Client: How does a helical minibinder grip a surface that mixes exposed aromatic rings with both acidic and basic side chains? The target is a secreted Nocardia protein, or possibly one domain of it.

Target sequence: MINRRLSRIGFLAATAAMALAPVAAAPAHADTPFNAPEVSFNGAGTGAVSATLRNPNDRGACWAEASIGDQRVFFGDSDPLDGYEEPARNDTLAKVGQTVTVTLSGLEPGSTIQVRGGCVNKWEEQFTDFVAITVPTTGTPPATGSFGF

Starting binder: QASSLTPEQQQAVLERFERIAEDLLKRIKDKEQAKKVKEKAERLKKRLKEFMKEAEEEGGGFTPSQAQLFLGRMERYLQQIKYVANQ

Modelled complex:
Amino acid sequence: MINRRLSRIGFLAATAAMALAPVAAAPAHADTPFNAPEVSFNGAGTGAVSATLRNPNDRGACWAEASIGDQRVFFGDSDPLDGYEEPARNDTLAKVGQTVTVTLSGLEPGSTIQVRGGCVNKWEEQFTDFVAITVPTTGTPPATGSFGF
Amino acid sequence: QASSLTPEQQQAVLERFERIAEDLLKRIKDKEQAKKVKEKAERLKKRLKEFMKEAEEEGGGFTPSQAQLFLGRMERYLQQIKYVANQ
């Protein structure tokens, strides 16, 4: 905006072109692949499931979610929009290069739910496939699948 | 090929989102949870308005892929509110 004012009518094209050339070179991220999160899901005690997810991207934020019947529920307090505005405000989102563990509780023990991870950055969005997980019926720690996987 | 959304269509879809979200929020029993979900709905609305403004500045509406993403984000969030309202 300042360059447009400094360039008043007669110099807008030349000044704008010089000011825009350096800015146009900065946003080269469109060619970098945008990936879904690296995520694993485990039982987290009676009626609860945890997600451990890593954001493998150089931009954006990631979360975990469940599909229960025809409804969508986010793990922790995450949702895709928080990743754009104030990622530091929402500790349940996996920021760039970050790994987080988040829990969804209050689930029907013994039920089967569909779970996945997602990542978002402005107009980019990628999801893992949905997978089924059975909600634990006991408080048994289920982390057996987290070693070496 | 997916359809684009004009600014008028974007506004109409946002208004429908607001009506559905308001009706669902009234059904949430837990007052603290209702407040939390309402705050998230307001942030979603703000972000969607920013997307609409950006699309208008670039070309007068959403491209097909932007429209799909816009609608998908609204649908997913409405499903979350519905889940909370049914607890």

Consultant: It must cover the rings while pairing the charges around them. All structures and outcomes here come from computation, not experiment.

Client: In round one, do R43K, L44F and L69A enhance binding?

Consultant: No, predicted binding is diminished, with no reliable pose. Originally, helix 2's R43 pairs with target D82 and L44 touches target L81, while helix 3's L69 covers target W123 and E125. Alanine may leave that ring underpacked.

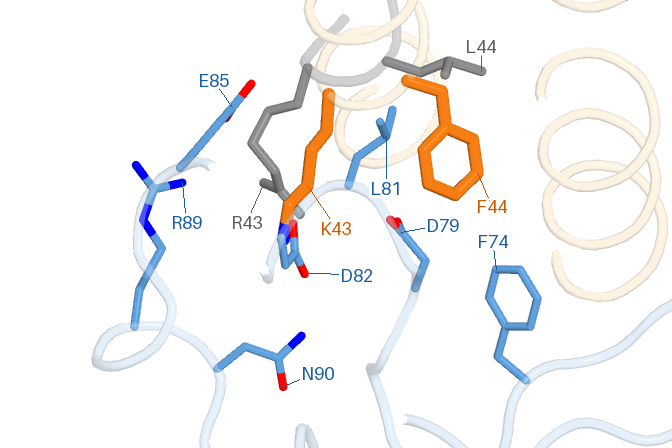
R43K and L44F near target L81 and D82, with old side chains gray, new ones orange and target residues blue. The close-ups each come from a single predicted structure, whose polar contacts are dashed; the text follows the consensus of the predictions, so the two can differ.

Client: How would R73L, R76K and Q79H change the interaction?

Consultant: They would likely weaken it, and the placement becomes uncertain. Leucine cannot reproduce R73's hydrogen bond to the target's K122 backbone. R76's salt bridge to target E125 and Q79's fit against target Q71 and R72 may also suffer.

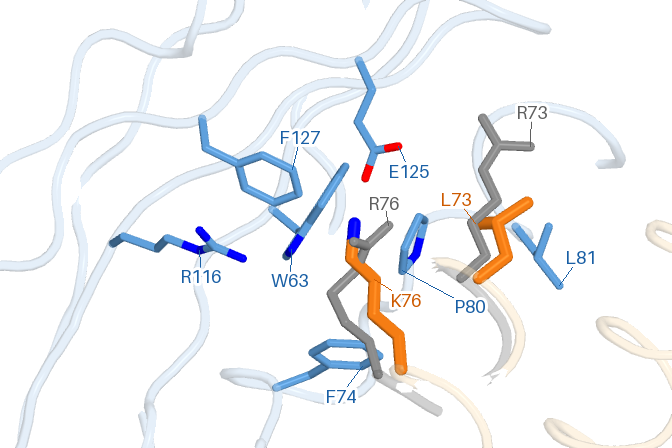
R76K and R73L near target F74, E125 and F127.

Client: Characterise the effect of R47F, F62V and R76N.

Consultant: Unfavourable: predicted binding suffers, and no clear pose emerges. Binder R47 only grazes the target, but loop residue F62 rests on target W123, and R76 reaches target E125 and F127. Shorter replacements plausibly fall short of both patches.

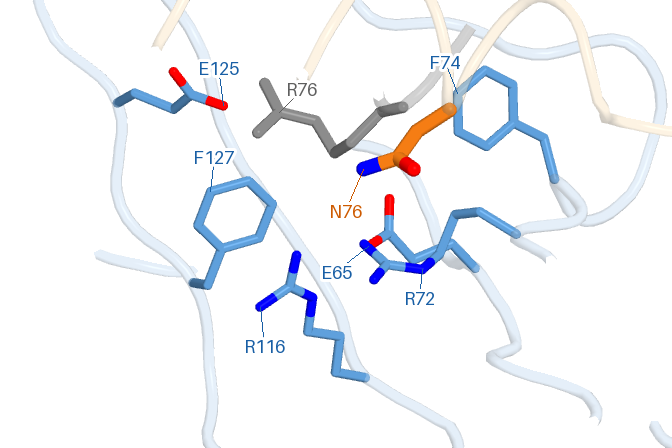
R76N near target E125 and F127.

Client: Could Q66R, L69I and Q80S weaken the interaction?

Consultant: Unlikely; they are predicted to strengthen it greatly, and this becomes the template. Along helix 3, R66 stays on target W123, I69 adds target E124 to leucine's contacts, and S80 touches target R72 as well as F74. The binder shifts, pairing its R47 with target E85. A snugger fit may be responsible, but no substitution can be credited alone.

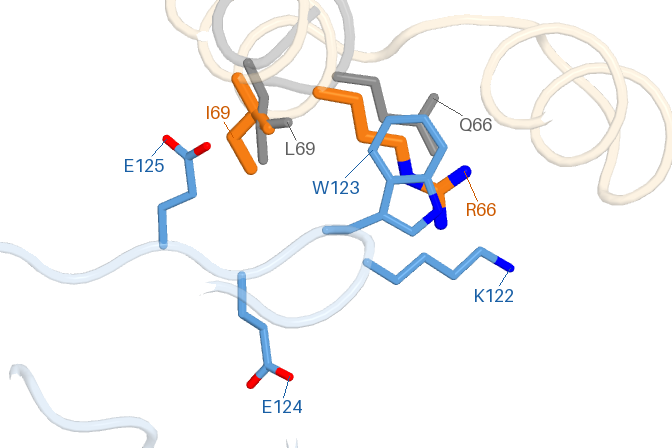
L69I and Q66R beside target W123, E124 and E125.

Client: Is binding enhanced by R43K, R66S and Q79R?

Consultant: No, it is sharply diminished in the prediction, without a dependable pose. The template's R43 bridges target D79 and D82, R66 lies on target W123, and Q79 hydrogen-bonds to target R72. Serine offers little packing surface, and an arginine facing R72 may be repelled.

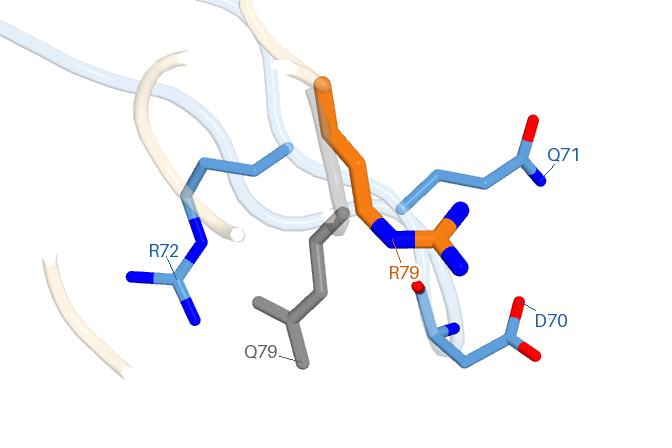
Q79R near target D70, Q71 and R72.

Client: How would F51V, R66N and Y83W change things?

Consultant: They should weaken binding considerably. The smaller V51 and N66 still touch target W123, but the pose shifts and binder I69 leaves that ring. On helix 3, W83 keeps target I68 and V73 while trading Q71 for L104 and L107, so its bulk may displace the helix.

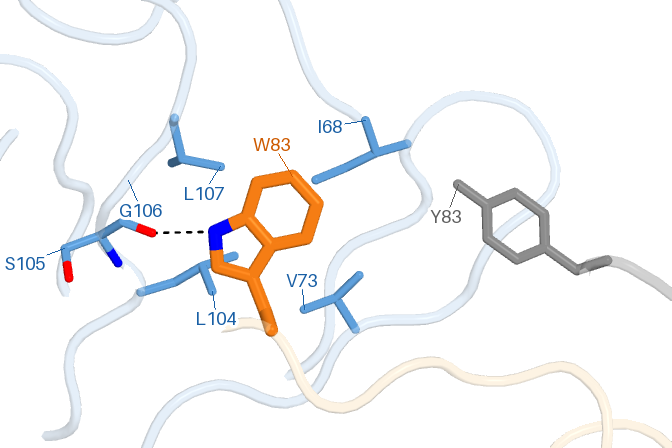
Y83W near target I68, V73, L104 and L107.

Client: Characterise R43P, E58D and K82M.

Consultant: Unfavourable: modelled binding suffers. Proline forfeits R43's salt bridges and may distort helix 2. M82 still lies against target D70 and Q71, but lacks the charge to pair with D70. Binder D58 gains a hydrogen bond to target W123, apparently too little compensation.

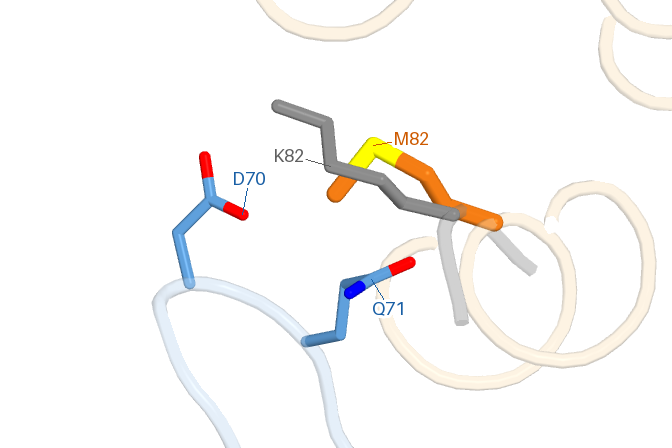
K82M beside target D70 and Q71.

Client: Could F51K, R66Q and K82D weaken the interaction?

Consultant: Yes, the prediction is much weaker. Q66 stays on target W123, but K51 and D82 on the binder make no lasting contact as the pose shifts. Replacing the lysine that pairs with target D70 by an acid plausibly introduces repulsion.

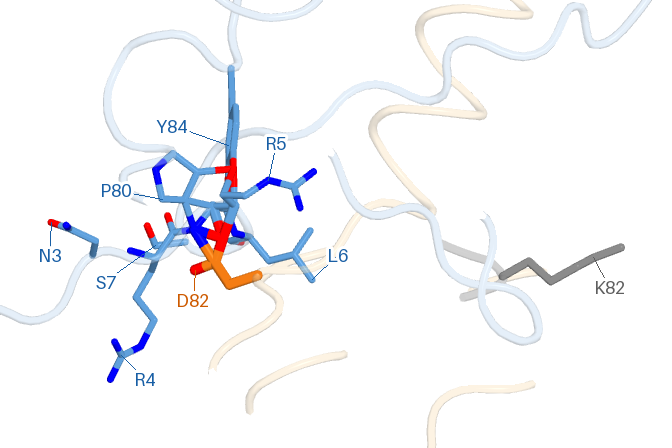
K82D, with the old binder overlaid on the new pose, near target R4, R5 and Y84.

Client: Do I69L, Y77R and Y83M enhance binding?

Consultant: No, expected binding is greatly diminished. Binder position 69 loses target W123, and position 83 loses target I68 and Q71. R77 replaces tyrosine's hydrogen bond to target D79 with salt bridges to D79 and D82, but binder R43 loses D79. The new pairings may merely compete with existing ones.

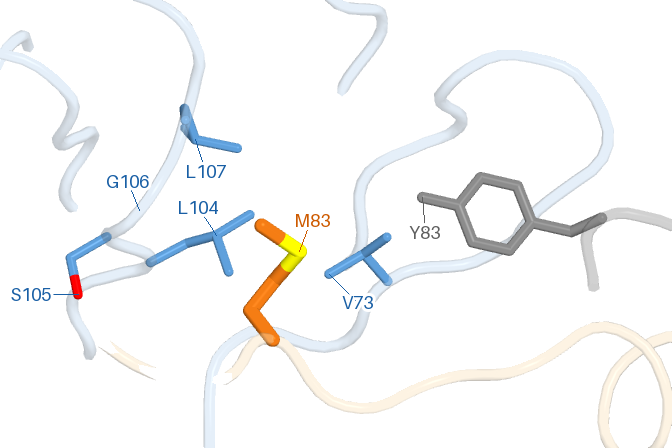
Y83M near target V73 and L104.

Client: How would V13A, K49Q and F51K change the interaction?

Consultant: They should strengthen it, giving a new template, although binder R47 loses its bridge to target E85. Positions 13 and 49 sit off the interface before and after. K51 keeps phenylalanine's contact with target W123 and adds a hydrogen bond to the target's K122 backbone. Lysine can pack with its carbon chain and bond with its tip, which may explain the gain. It makes neither contact in round eight, so its value seems to depend on the accompanying residues.

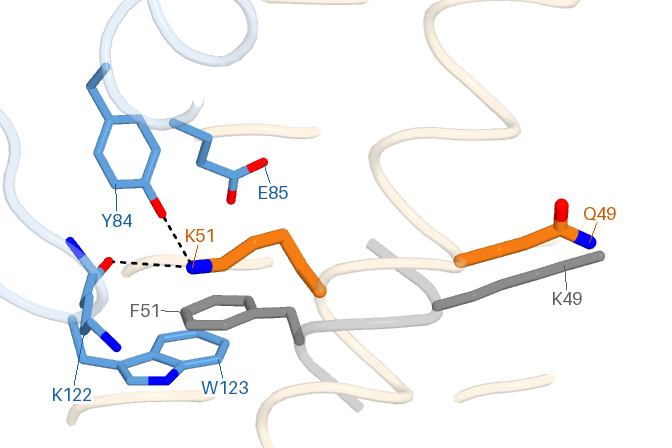
F51K and K49Q, with target K122 and W123.

Client: Characterise E58W, F62V and Y83V.

Consultant: Strongly unfavourable: predicted binding suffers and the pose is unresolved. Tryptophan removes E58's salt bridge to target K122. The valines shrink the side chains covering target W123 and the target's Q71 to V73 strand, probably leaving gaps.

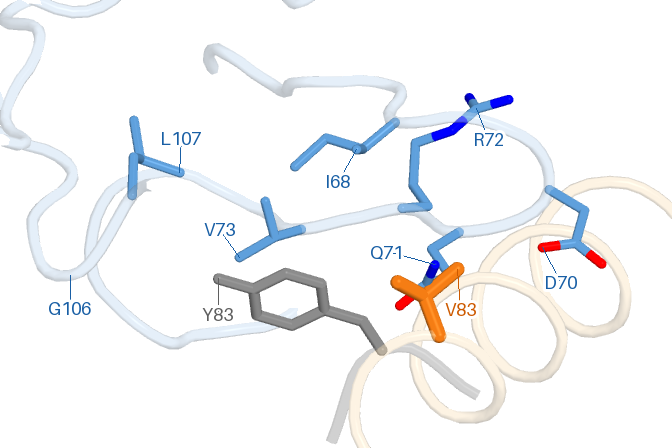
Y83V near target Q71, R72 and V73.

Client: Could R76P, K82L and Y83F weaken the interaction?

Consultant: Yes, probably severely; no trustworthy pose remains. R76 and K82 give up the charges that pair with target E125 and D70, and Y83 loses its hydroxyl beside the target's Q71 strand. Proline may also kink helix 3.

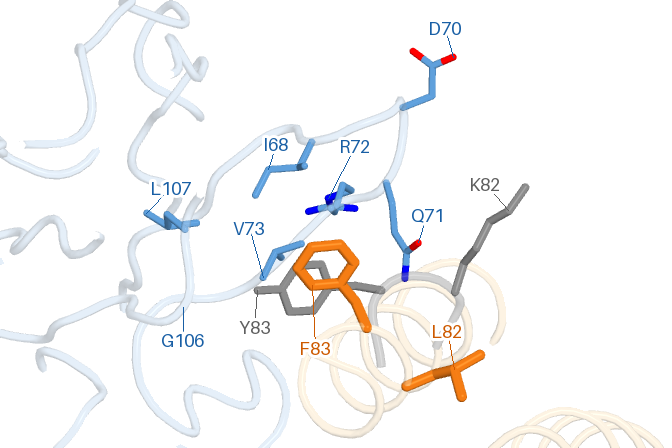
Y83F and K82L near target D70, Q71 and V73.

Client: Is binding enhanced by A2V, L44M and Y77D?

Consultant: No, modelled binding drops steeply, with no settled placement. Binder A2 lies off the interface, while L44 touches target D79 and Y77 touches target L81. Aspartate at 77 puts negative charge near target D79 and D82, a likely mismatch.

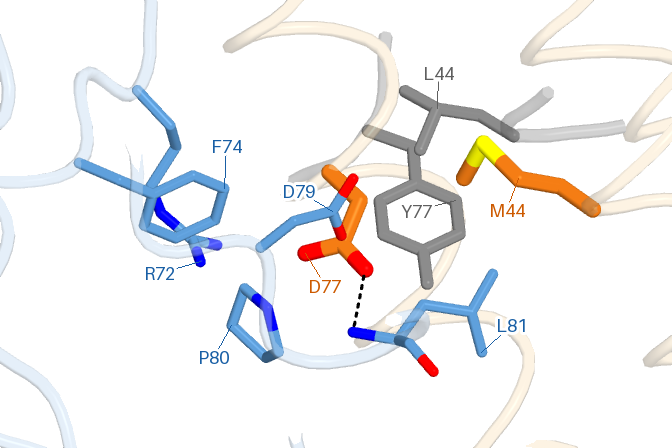
Y77D and L44M near target D79 and L81.

Client: How would E54A, R66E and I69A change the interaction?

Consultant: They would likely weaken it greatly, leaving the pose in doubt. Removing E54 might relieve repulsion from target E85. However, R66 and I69 both cover target W123: alanine reduces that cover, and glutamate brings an acid toward target E124 and E125.

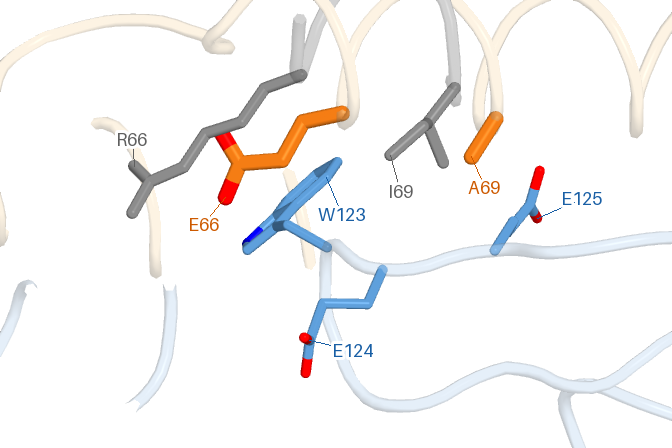
I69A and R66E near target W123, E124 and E125.

Client: Characterise R43F, E50Q and R66Y.

Consultant: Very unfavourable in the prediction, with no credible pose. Binder E50 has no stable partner to lose. Phenylalanine cannot replace R43's salt bridge to target D79, and a rigid tyrosine may fit target W123 less well than flexible R66.

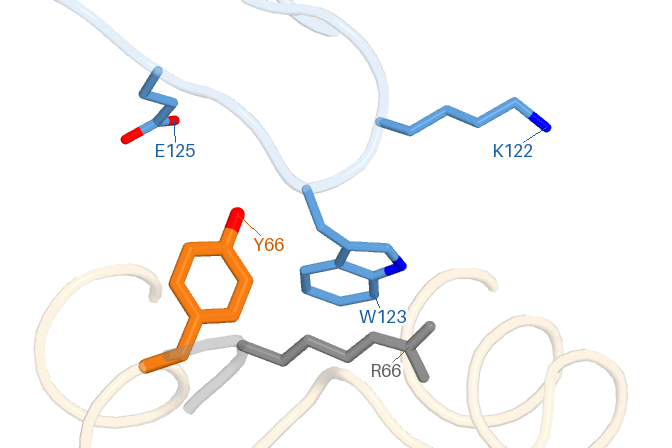
R66Y near target K122, W123 and E125.

Client: Could E50L, F62Y and Y83F weaken the interaction?

Consultant: Yes, they are predicted to weaken it substantially. Position 50 stays off the interface, Y62 only brushes target W123 where phenylalanine sits against it, and F83 keeps target Q71 and V73 but loses R72. These modest contact changes do not fully explain so large a drop.

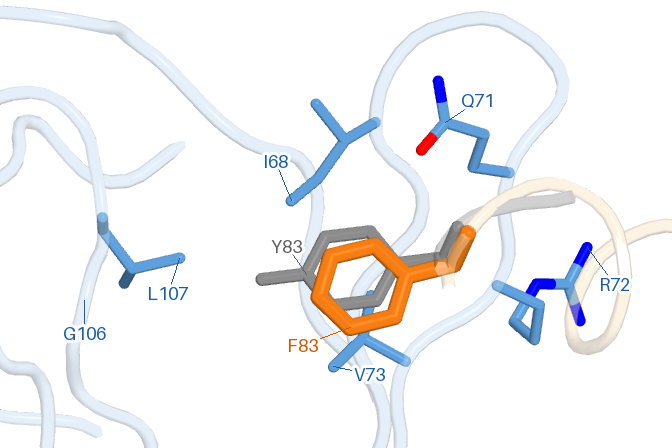
Y83F beside target Q71, R72 and V73.

Client: Do R43K, F62L and I69Y enhance binding?

Consultant: No, computed binding is much diminished, and the placement is unreliable. Lysine keeps R43's charge but has less reach toward target D79. At target W123, leucine removes F62's ring, while tyrosine may crowd the space I69 fills.

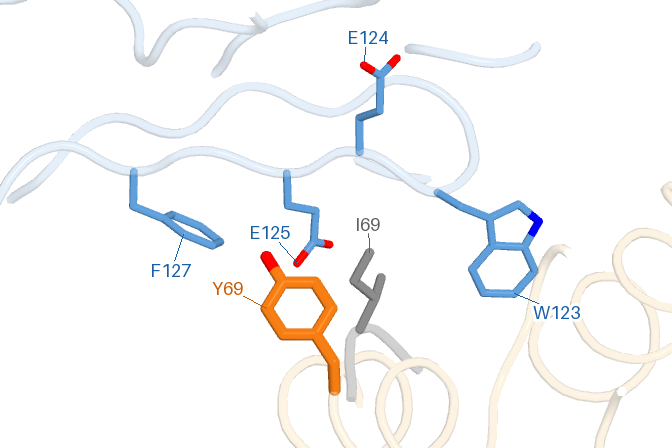
I69Y near target W123, E124 and E125.

Client: Which design comes out best overall?

Consultant: The round ten template, carrying V13A, K49Q, F51K, Q66R, L69I and Q80S. It is predicted to bind far better than the start, with a confidently modelled interface.

Final binder: QASSLTPEQQQAALERFERIAEDLLKRIKDKEQAKKVKEKAERLKKRLQEKMKEAEEEGGGFTPSRAQIFLGRMERYLQSIKYVANQ

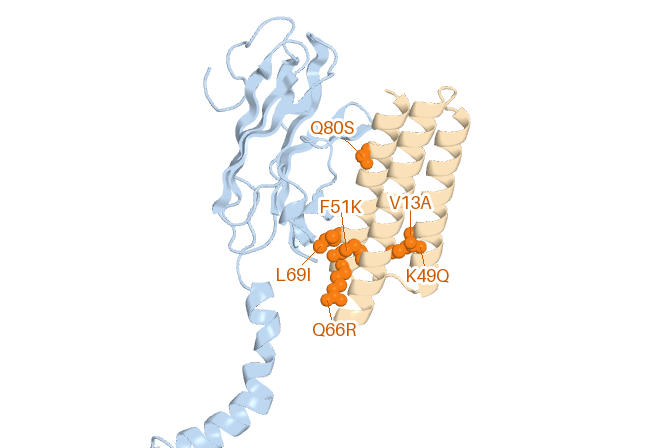
The final complex, with the target pale blue, the binder pale orange and substituted side chains as orange spheres.

Client: What does this target want from a binder?

Consultant: The predictions favour surrounding target W123 with a phenylalanine at binder position 62, an isoleucine at 69 and long basic side chains at 51 and 66. They favour arginines at 43 and 47 for target D79 and D82, arginines at 73 and 76 for target E125, and lysine at 82 for target D70. Binder E58 complements target K122, and Y77 covers target L81. Along the target's Q71 to V73 strand, glutamine at 79 supplies hydrogen bonds and tyrosine at 83 supplies packing.

They disfavour acids facing the target's acidic patches, prolines within the contacting helices, shrinking the side chains around target W123, and replacing binder Y83. Because the substitutions come in groups, each single-position preference remains an inference.